The target is a DUF3168 domain-containing protein from Microbacterium.

Target sequence: MFSDIAGVRAALKERLAPDLPVRWSIEENLKQPPTEYRAPLITFEFTRFEAAPDGQELGAGQVGAAVDLVLGSPMTADEKGEDDVDQLALTLVQVLDRQSDMYWSTAEKQRLESGQWVWRIHTIVLTESKE

Starting nanobody, numbered sequentially along the chain: QVQLVESGGGLVQAGGSLRLSCAASGFDFDESRMGWYRQAPGKEREFVAAIQIETDDTYYADSVKGRFTISRDNAKNTVYLQMNSLKPEDTAVYYCAVEIDLPDSLSDQKKYWGQGTQVTVSS

Modelled complex:
């Protein structure tokens, strides 16, 4: 399924975008999260490879690629707005949980240097290194 | 209020082509994601292709990549599915669908379906 690192981010977008709300976007090539959001936005951060993710044996030539999904949203000033932002993370992890060749382990709320709150979802994508 | 009207289905020989159309009304076309799904007898409905209208981003199931192309005509509020190199396993009822985000929610959506159009590919 995922056969090289150059395509992993594009394949993630192609896999996830049709299952996410229409107004959300995925910027697979953006180097870091923006300081201002107009709509929910997902960016990717590749972090490491794993030979045996979660202690499970992979097939010959298979490797886990650790990709963090960083989800940001326009901030609102009220309690409903905060609940809506937290709901975004729940929506995303439910989409991830339906995928068969990737899995998520934790989702954590994080404050960026800009003061923006984001959700960071730690995922492992299974790569297929053979033909 | 939301209306999706499919056309263009029919009988075609393997290797042939068909173009499906879906005329849409009753919602903001530019803020929608439109797509095609299909259901063969005795099988679950499966995703075929989608287009996010505002960004023109397109998505395809692996089984149709390289053979099918989704497109749109904003002046007519219509999406198309060009199906080339058709195979007998493409035989199904093809449904147009639209996904629309609900107002006042960043995550809730509603999905609407057309009535479907039959595509039959003979060998």
């Amino acid at each position: 399924m995922f056969s090289d690192i150059a395509g992993v981010r594009a394949a993630l977008k192609e896999r996830l975008a049709p299952d996410l709300p229409v107004r959300w976007s995925i910027e697979e090539n953006l180097k870091q999260p923006p300081t201002e959001y107009r709509a929910p936005l997902i960016t990717f951060e590749f972090t490491r490879f794993e030979a045996a993710p979660d202690g499970q044996e992979l097939g010959a030539g298979q490797v886990g690629a650790a990709v963090d999904l960083v989800l940001g949203s326009p901030m609102t000033a009220d309690e409903k707005g905060e609940d809506d932002v937290d709901q975004l993370a729940l929506t995303l992890v439910q989409v991830l949980d339906r995928q068969s060749d990737m899995y998520w382990s934790t989702a954590e709320k994080q404050r960026l240097e800009s003061g923006q709150w984001v959700w960071r979802i730690h995922t492992i994508v299974l790569t297929e290194s053979k033909e | 209020q939301v209306q999706l009207v499919e056309s263009g289905g029919g009988l075609v020989q393997a290797g042939g082509s068909l173009r499906l159309s879906c005329a849409a009304s009753g919602f903001d076309f530019d803020e929608s994601r439109m797509g095609w799904y299909r259901q063969a007898p005795g099988k679950e409905r499966e995703f075929v292709a989608a287009i996010q209208i505002e960004t023109d981003d397109t998505y395809y199931a692996d089984s149709v990549k390289g053979r099918f192309t989704i497109s749109r005509d904003n002046a007519k509020n219509t999406v198309y599915l060009q199906m080339n190199s058709l195979k007998p396993e493409d035989t199904a009822v093809y449904y147009c669908a639209v996904e629309i985000d609900l107002p006042d929610s960043l995550s809730d959506q509603k999905k609407y379906w057309g009535q479907g159009t039959q595509v039959t590919v003979s060998s």

All structures and changes in binding described here were computed, and none was measured.

The first mutant carried E99L in the nanobody's CDR3, and predicted binding improved. Glu99 had only grazed the target's Pro18 and Val22, whereas leucine settled against Val22. A hydrocarbon side chain probably suited this nonpolar spot better than a carboxylate, which is costly to pull out of water. Elsewhere, binder Arg33 gained a hydrogen bond to the backbone of target Pro21, the backbone of binder Tyr60 bonded to target Glu14, and binder Asp62 formed a salt bridge with target Arg15. This mutant became the template, the best design so far and the base for further swaps.

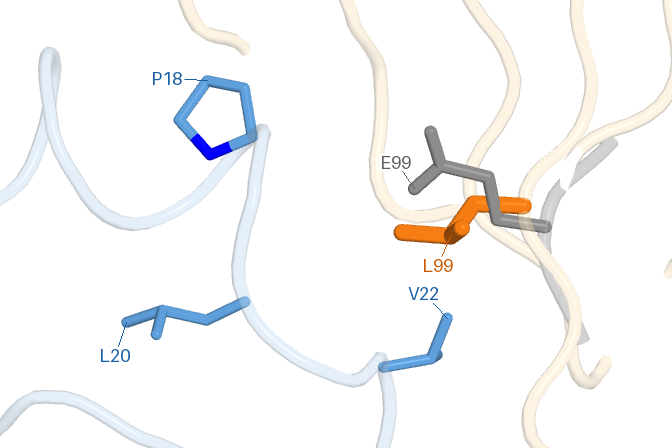
E99L beside target Pro18, Leu20 and Val22, with the old side chain in gray, the new one in orange and target residues in blue. Throughout, dashed lines are the polar contacts of just the one model drawn; a bond that most other predictions lack is treated as absent in the text.

Combining E31F, D101Y, S107Q and K111R gave a mutant that ranked far worse than the template. It could not be placed reliably on the target, so its new contacts are unknown. Binder Glu31, Ser107 and Lys111 had made only glancing contact. Asp101, however, had lain along target Pro21, Val22 and Arg23, hydrogen-bonding to the backbone of the latter two and forming a salt bridge with Arg23. Its loss is the likeliest cause, although it was not tested alone.

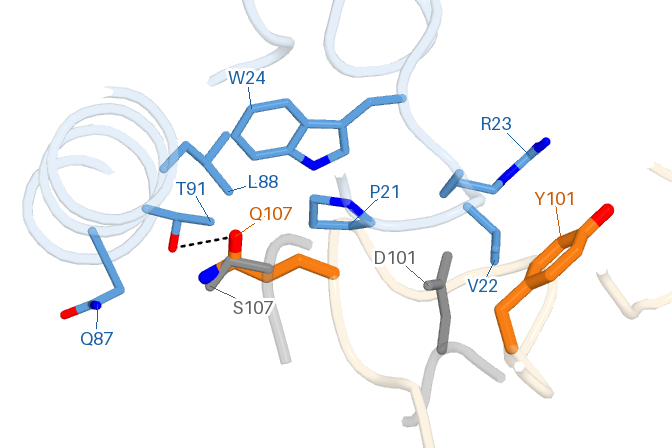
S107Q and D101Y with target Pro21 to Trp24, Gln87, Leu88 and Thr91.

With Y59F, L99W, I100L and S107T, predicted binding was reduced. In CDR2, Phe59 kept the tyrosine's contacts with target Glu14, Ala17 and Pro18 but lost Lys13. In CDR3, Trp99 only skimmed target Val22, Leu100 made no lasting contact, and Thr107 rested against target Gln87, Leu88 and Thr91. Binder Asp57 gained a salt bridge with target Lys13, while binder Gln109 let go of target Asp19 and Pro21. The losses may have outweighed the gains, perhaps because tryptophan was too bulky to sit where leucine had.

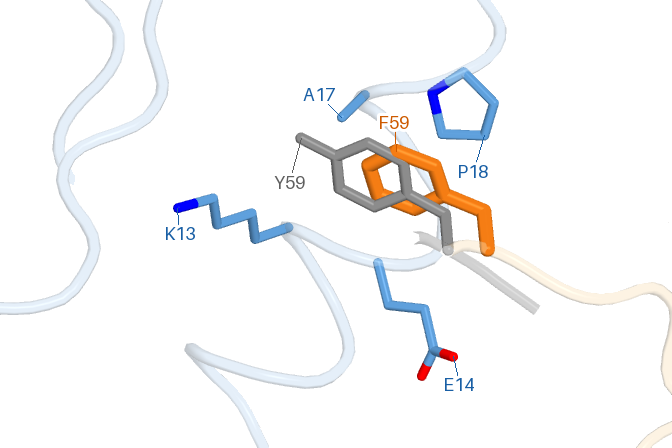
Y59F next to target Lys13, Glu14, Ala17 and Pro18.

The swaps I100F, D101T and L106Y together were predicted to destabilize the complex. Binder position 100 stayed marginal, and Tyr106 spread across target Arg23, Ala39, Pro40, Pro74 and Asp83. Thr101 still touched target Arg23, but without the aspartate's salt bridge or hydrogen bonds, and binder Leu102 and Gln109 lost hydrogen bonds too. The tyrosine's wider footprint apparently could not make up for that polar network.

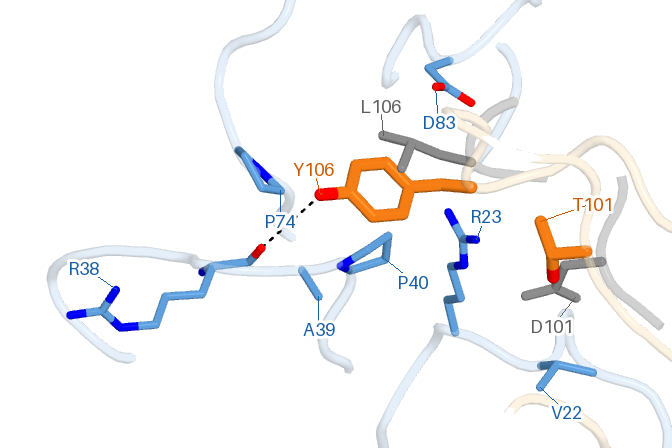
L106Y and D101T among target Val22, Arg23, Arg38, Ala39, Pro40, Pro74 and Asp83.

Next came S107A, D108L and K111R, and the mutant ranked better. All three CDR3 positions had been loosely engaged at most. Now Ala107 nestled against Gln87 and Leu88 on a target helix, with its backbone hydrogen-bonded to Thr91, and Leu108 also leaned on Gln87. Arg111 formed a salt bridge with target Asp19 and a hydrogen bond to the backbone of Pro18, a double role that suits arginine's broad, charged tip.

Nearby, binder Leu106 reached target Pro74 and binder Gln109 reached target Leu20, although binder Asp62 lost its salt bridge. Any of the swaps could have contributed, and all three entered the template.

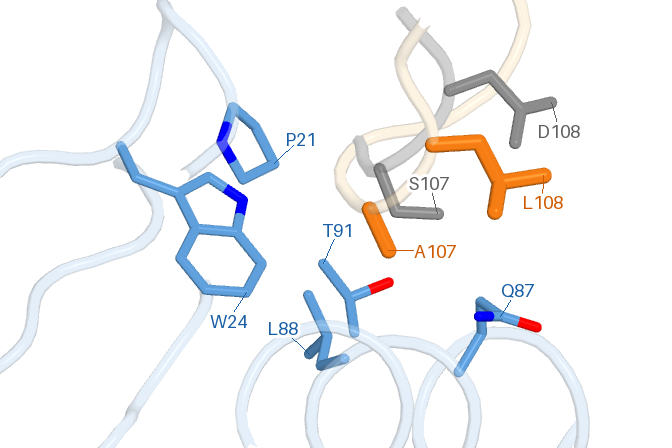
S107A and D108L with target Pro21, Trp24, Gln87, Leu88 and Thr91.

Predicted binding fell sharply with R33V, Y59F and D101A. No trustworthy model of the complex emerged, but the template showed what had been removed. Arg33, in CDR1, had hydrogen-bonded to the target backbone at Ala17, Pro18 and Leu20, and binder Asp101 had held the adjoining loop. Valine and alanine side chains cannot make such bonds, so these swaps seem likelier causes than the loss of a hydroxyl at binder position 59.

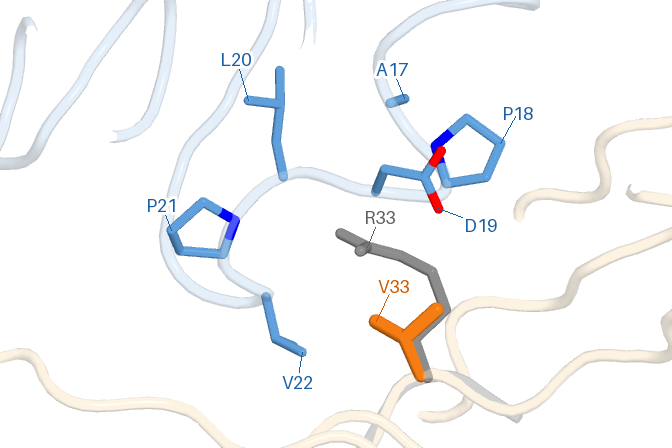
R33V, laid onto the template's pose, with target Ala17 to Val22.

A mutant bearing S32Q, Q52N and D101L ranked worse. Binder position 32 remained at the fringe of target Val22. Asn52, one carbon shorter than glutamine, no longer hydrogen-bonded to that valine's backbone. Leu101 kept contact with target Pro21 and Arg23 but gave up all the aspartate's polar bonds, and binder Arg33 and Ser105 also lost hydrogen bonds. Nonpolar contact alone seemed a poor way to hold this target loop.

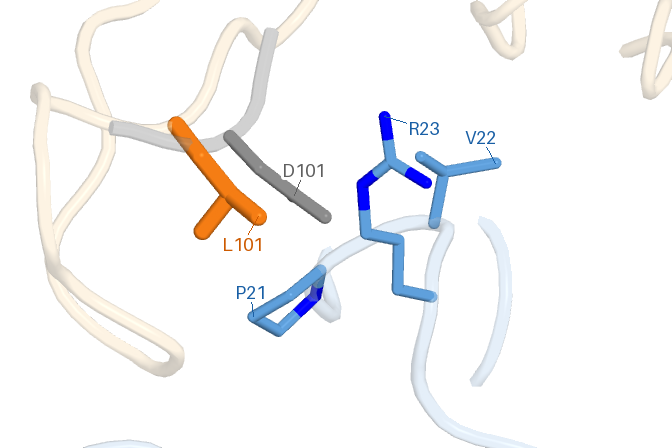
D101L alongside target Pro21, Val22 and Arg23.

On its own, S105E was predicted to destabilize the complex. The backbone of this CDR3 residue still hydrogen-bonded to target Arg23, but the new carboxylate lay close to target Asp84. Repulsion between the negative charges is the natural inference.

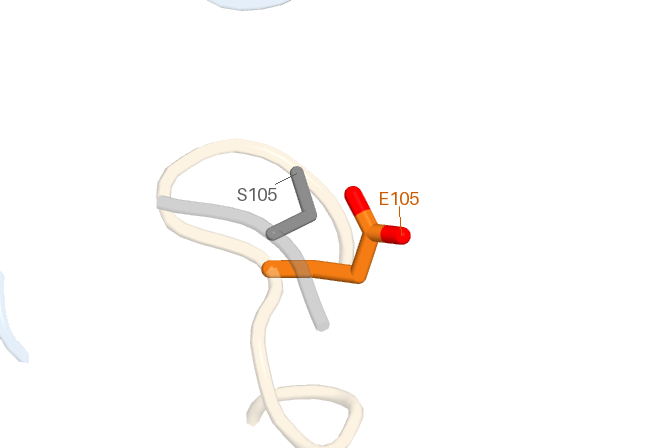
S105E, with no target residue close enough to be drawn.

Together, M34A, L102D, D104N and Q109A were predicted to stabilize the complex. Where binder Leu102 had only brushed target Arg23, Asp102 hydrogen-bonded to it through its own backbone, and a negative charge near that arginine may also have helped. Binder position 34 had no persistent contact before or after, and position 104 lost a faint one with target Lys80. Ala109 stayed against target Pro21 but gave up the glutamine's contacts with Asp19 and Leu20. These mixed changes do not fully explain the gain. All four swaps were carried into the template.

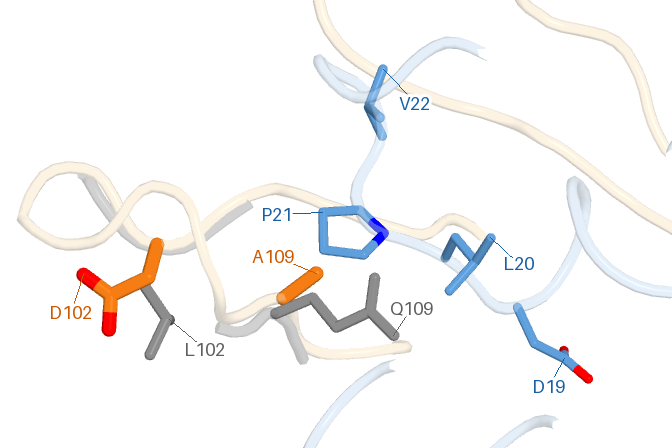
Q109A and L102D with target Asp19, Leu20, Pro21 and Val22.

The mutant with D101Y, L106F and R111V ranked far worse, and its position on the target was too uncertain to interpret. It removed the binder's salt bridges from Asp101 to target Arg23 and from Arg111 to target Asp19. It also altered Leu106, which had lain against target Arg23, Pro40, Pro74 and Met75. The missing charge pairs are a plausible explanation.

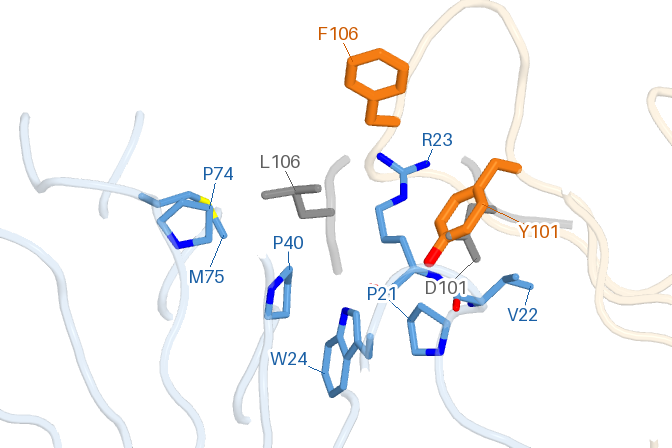
L106F and D101Y, laid onto the template's pose, with target Pro21 to Trp24, Pro40, Pro74 and Met75.

Introducing I53L, L99F, A109S and R111K greatly reduced predicted binding. Binder position 53 stayed out of the interface, and Ser109 traded contact with target Pro21 for a hydrogen bond to the Val22 backbone. Phe99 lost the leucine's close fit with Val22, and binder Asp101 slipped away from both of those target residues. Lys111 kept the positive charge but none of the arginine's bonds to target Pro18 and Asp19. Charge alone may be insufficient at 111, and an aromatic ring again seemed to fit poorly at 99, though neither effect was isolated.

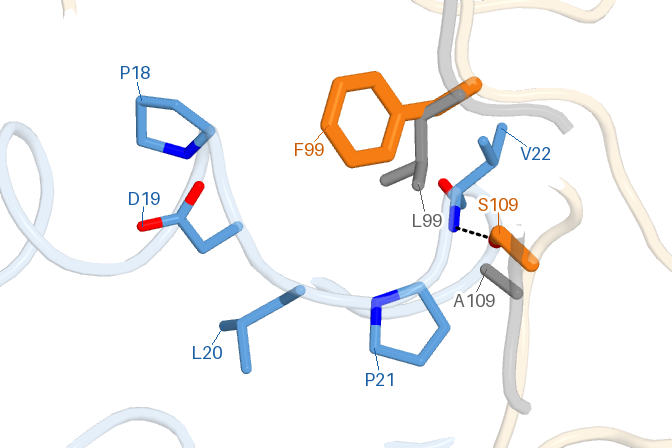
L99F and A109S near target Pro18 to Val22.

The CDR2 swap T58I left predicted binding about unchanged. Threonine had just grazed target Glu14 and isoleucine made no regular contact, so little was at stake. The template kept Thr58.

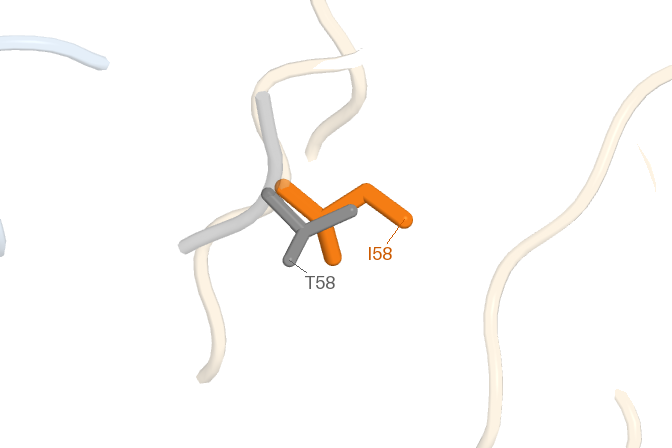
T58I, with no target residue within drawing range.

With L106W, the mutant ranked about level with the template. Like leucine, tryptophan lay against target Arg23, Pro40 and Pro74 and hydrogen-bonded through its backbone to Trp24. It exchanged target Met75 for Ala39, and the backbone of binder Asn104 gained a bond to target Lys80. This patch seemed to accept a larger hydrophobic group without rewarding it, and Leu106 stayed.

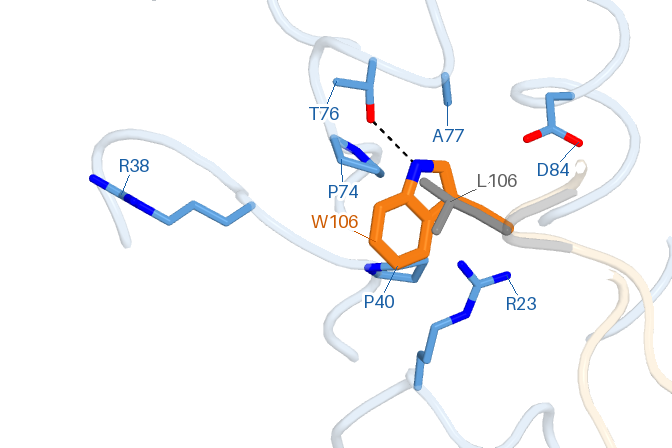
L106W among target Arg23, Arg38, Pro40, Pro74, Thr76, Ala77 and Asp84.

E54D, which shortened an acidic side chain in CDR2, made no appreciable difference to predicted binding. Neither residue engaged the target consistently, and the swap was not kept.

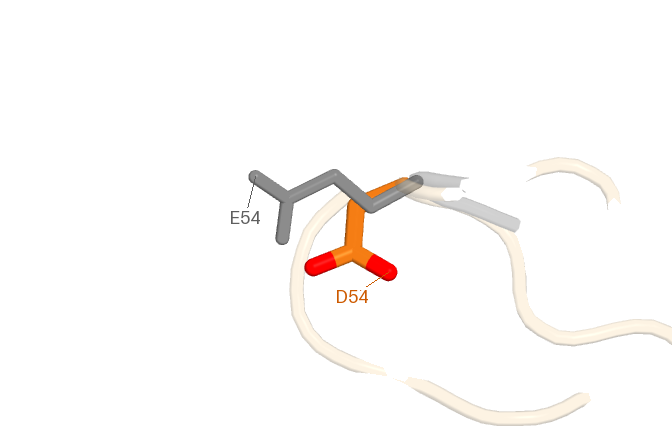
E54D, with no target residue near enough to appear.

The set D101S, L106S, A107K and R111K was predicted to destabilize the complex severely, and it yielded no dependable structure. In the template, these binder positions had held target Arg23, the patch around Pro40, the helix at Gln87 and Leu88, and Asp19, respectively. With so much of CDR3's contact surface altered, no single swap can be blamed.

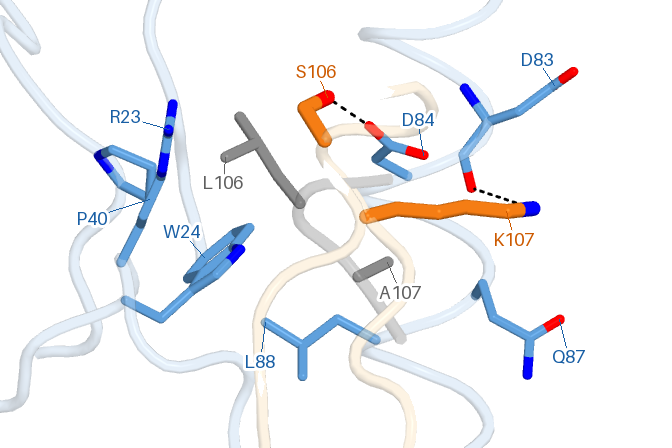
L106S and A107K with target Arg23, Trp24, Pro40, Asp83, Asp84, Gln87 and Leu88.

Another mutant joined L99V, D102E, L106E and A107I, and it ranked far worse. Val99 still met target Val22, and Ile107 added contact with target Met75 and Asp84 but lost the hydrogen bond to Thr91. Glu102 disengaged from target Arg23. Glu106 retained target Trp24 and Pro40 but lost Arg23, Pro74 and Met75. Putting a charge on that largely nonpolar patch may have been costly, as may the lost hydrogen bonds.

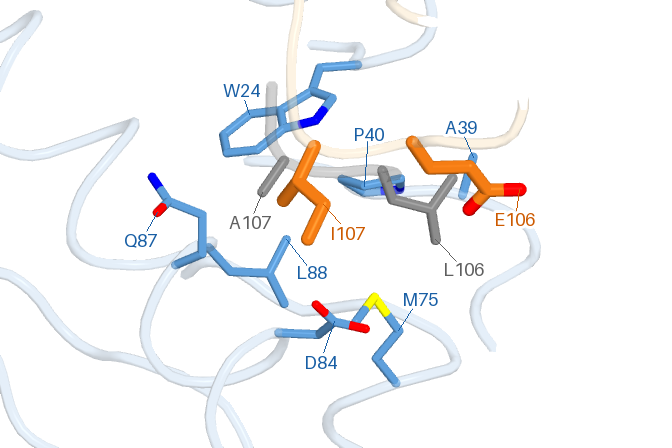
A107I and L106E with target Trp24, Ala39, Pro40, Met75, Asp84, Gln87 and Leu88.

For E31W, R33V and S105D, predicted binding was much reduced. Trp31 remained as peripheral as the glutamate, and Asp105 made a backbone hydrogen bond to target Arg23. Val33 touched target Val22 but lost all the arginine's hydrogen bonds to the target backbone. Binder Gln52 and Leu99 also came away from Val22, with the leucine shifting to target Asp19. Removing Arg33 probably loosened this region, though an acid at 105, unfavorable earlier as glutamate, could have added to the cost.

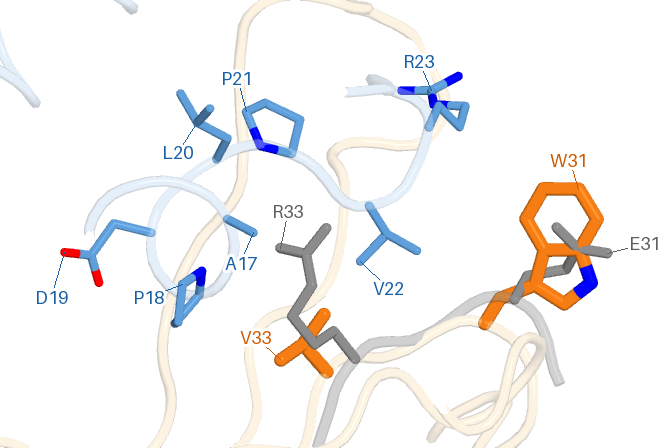
R33V and E31W beside target Ala17 to Arg23.

The best design overall was the template carrying M34A, E99L, L102D, D104N, S107A, D108L, Q109A and K111R. It ranked far better than the starting nanobody, and its interface was predicted with confidence.

Final sequence: QVQLVESGGGLVQAGGSLRLSCAASGFDFDESRAGWYRQAPGKEREFVAAIQIETDDTYYADSVKGRFTISRDNAKNTVYLQMNSLKPEDTAVYYCAVLIDDPNSLALAKRYWGQGTQVTVSS

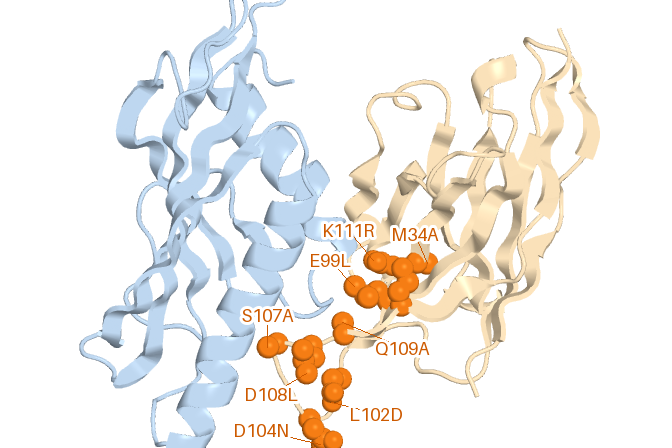
The whole final complex, with the target in pale blue, the binder in pale orange and side chains that differ from the start as orange spheres.

For this target, the predictions favor a binder that hydrogen-bonds to the exposed backbone from Ala17 to Arg23. That job fell to the binder's Arg33, Gln52, Asp101 and Arg111, with the last two also pairing with target Arg23 and Asp19. Binder Asp102 added a backbone bond to Arg23, while Phe47, Tyr59, Tyr60 and Lys65 supported the interface along the target helix from Glu14 to Pro18.

Around that polar core, the predictions favor modest nonpolar side chains on the binder: leucine at 99 against target Val22, leucine or tryptophan at 106 against target Pro40 and Pro74, and, as parts of successful combinations, Ala107 and Leu108 by target Gln87 and Ala109 by target Pro21. They disfavor glutamate at binder position 105, near target Asp84. On the less direct evidence of combined swaps, they also argue against aromatic rings at 99, small polar or acidic residues at 106, and any of the tested replacements for Arg33, Asp101 or Arg111.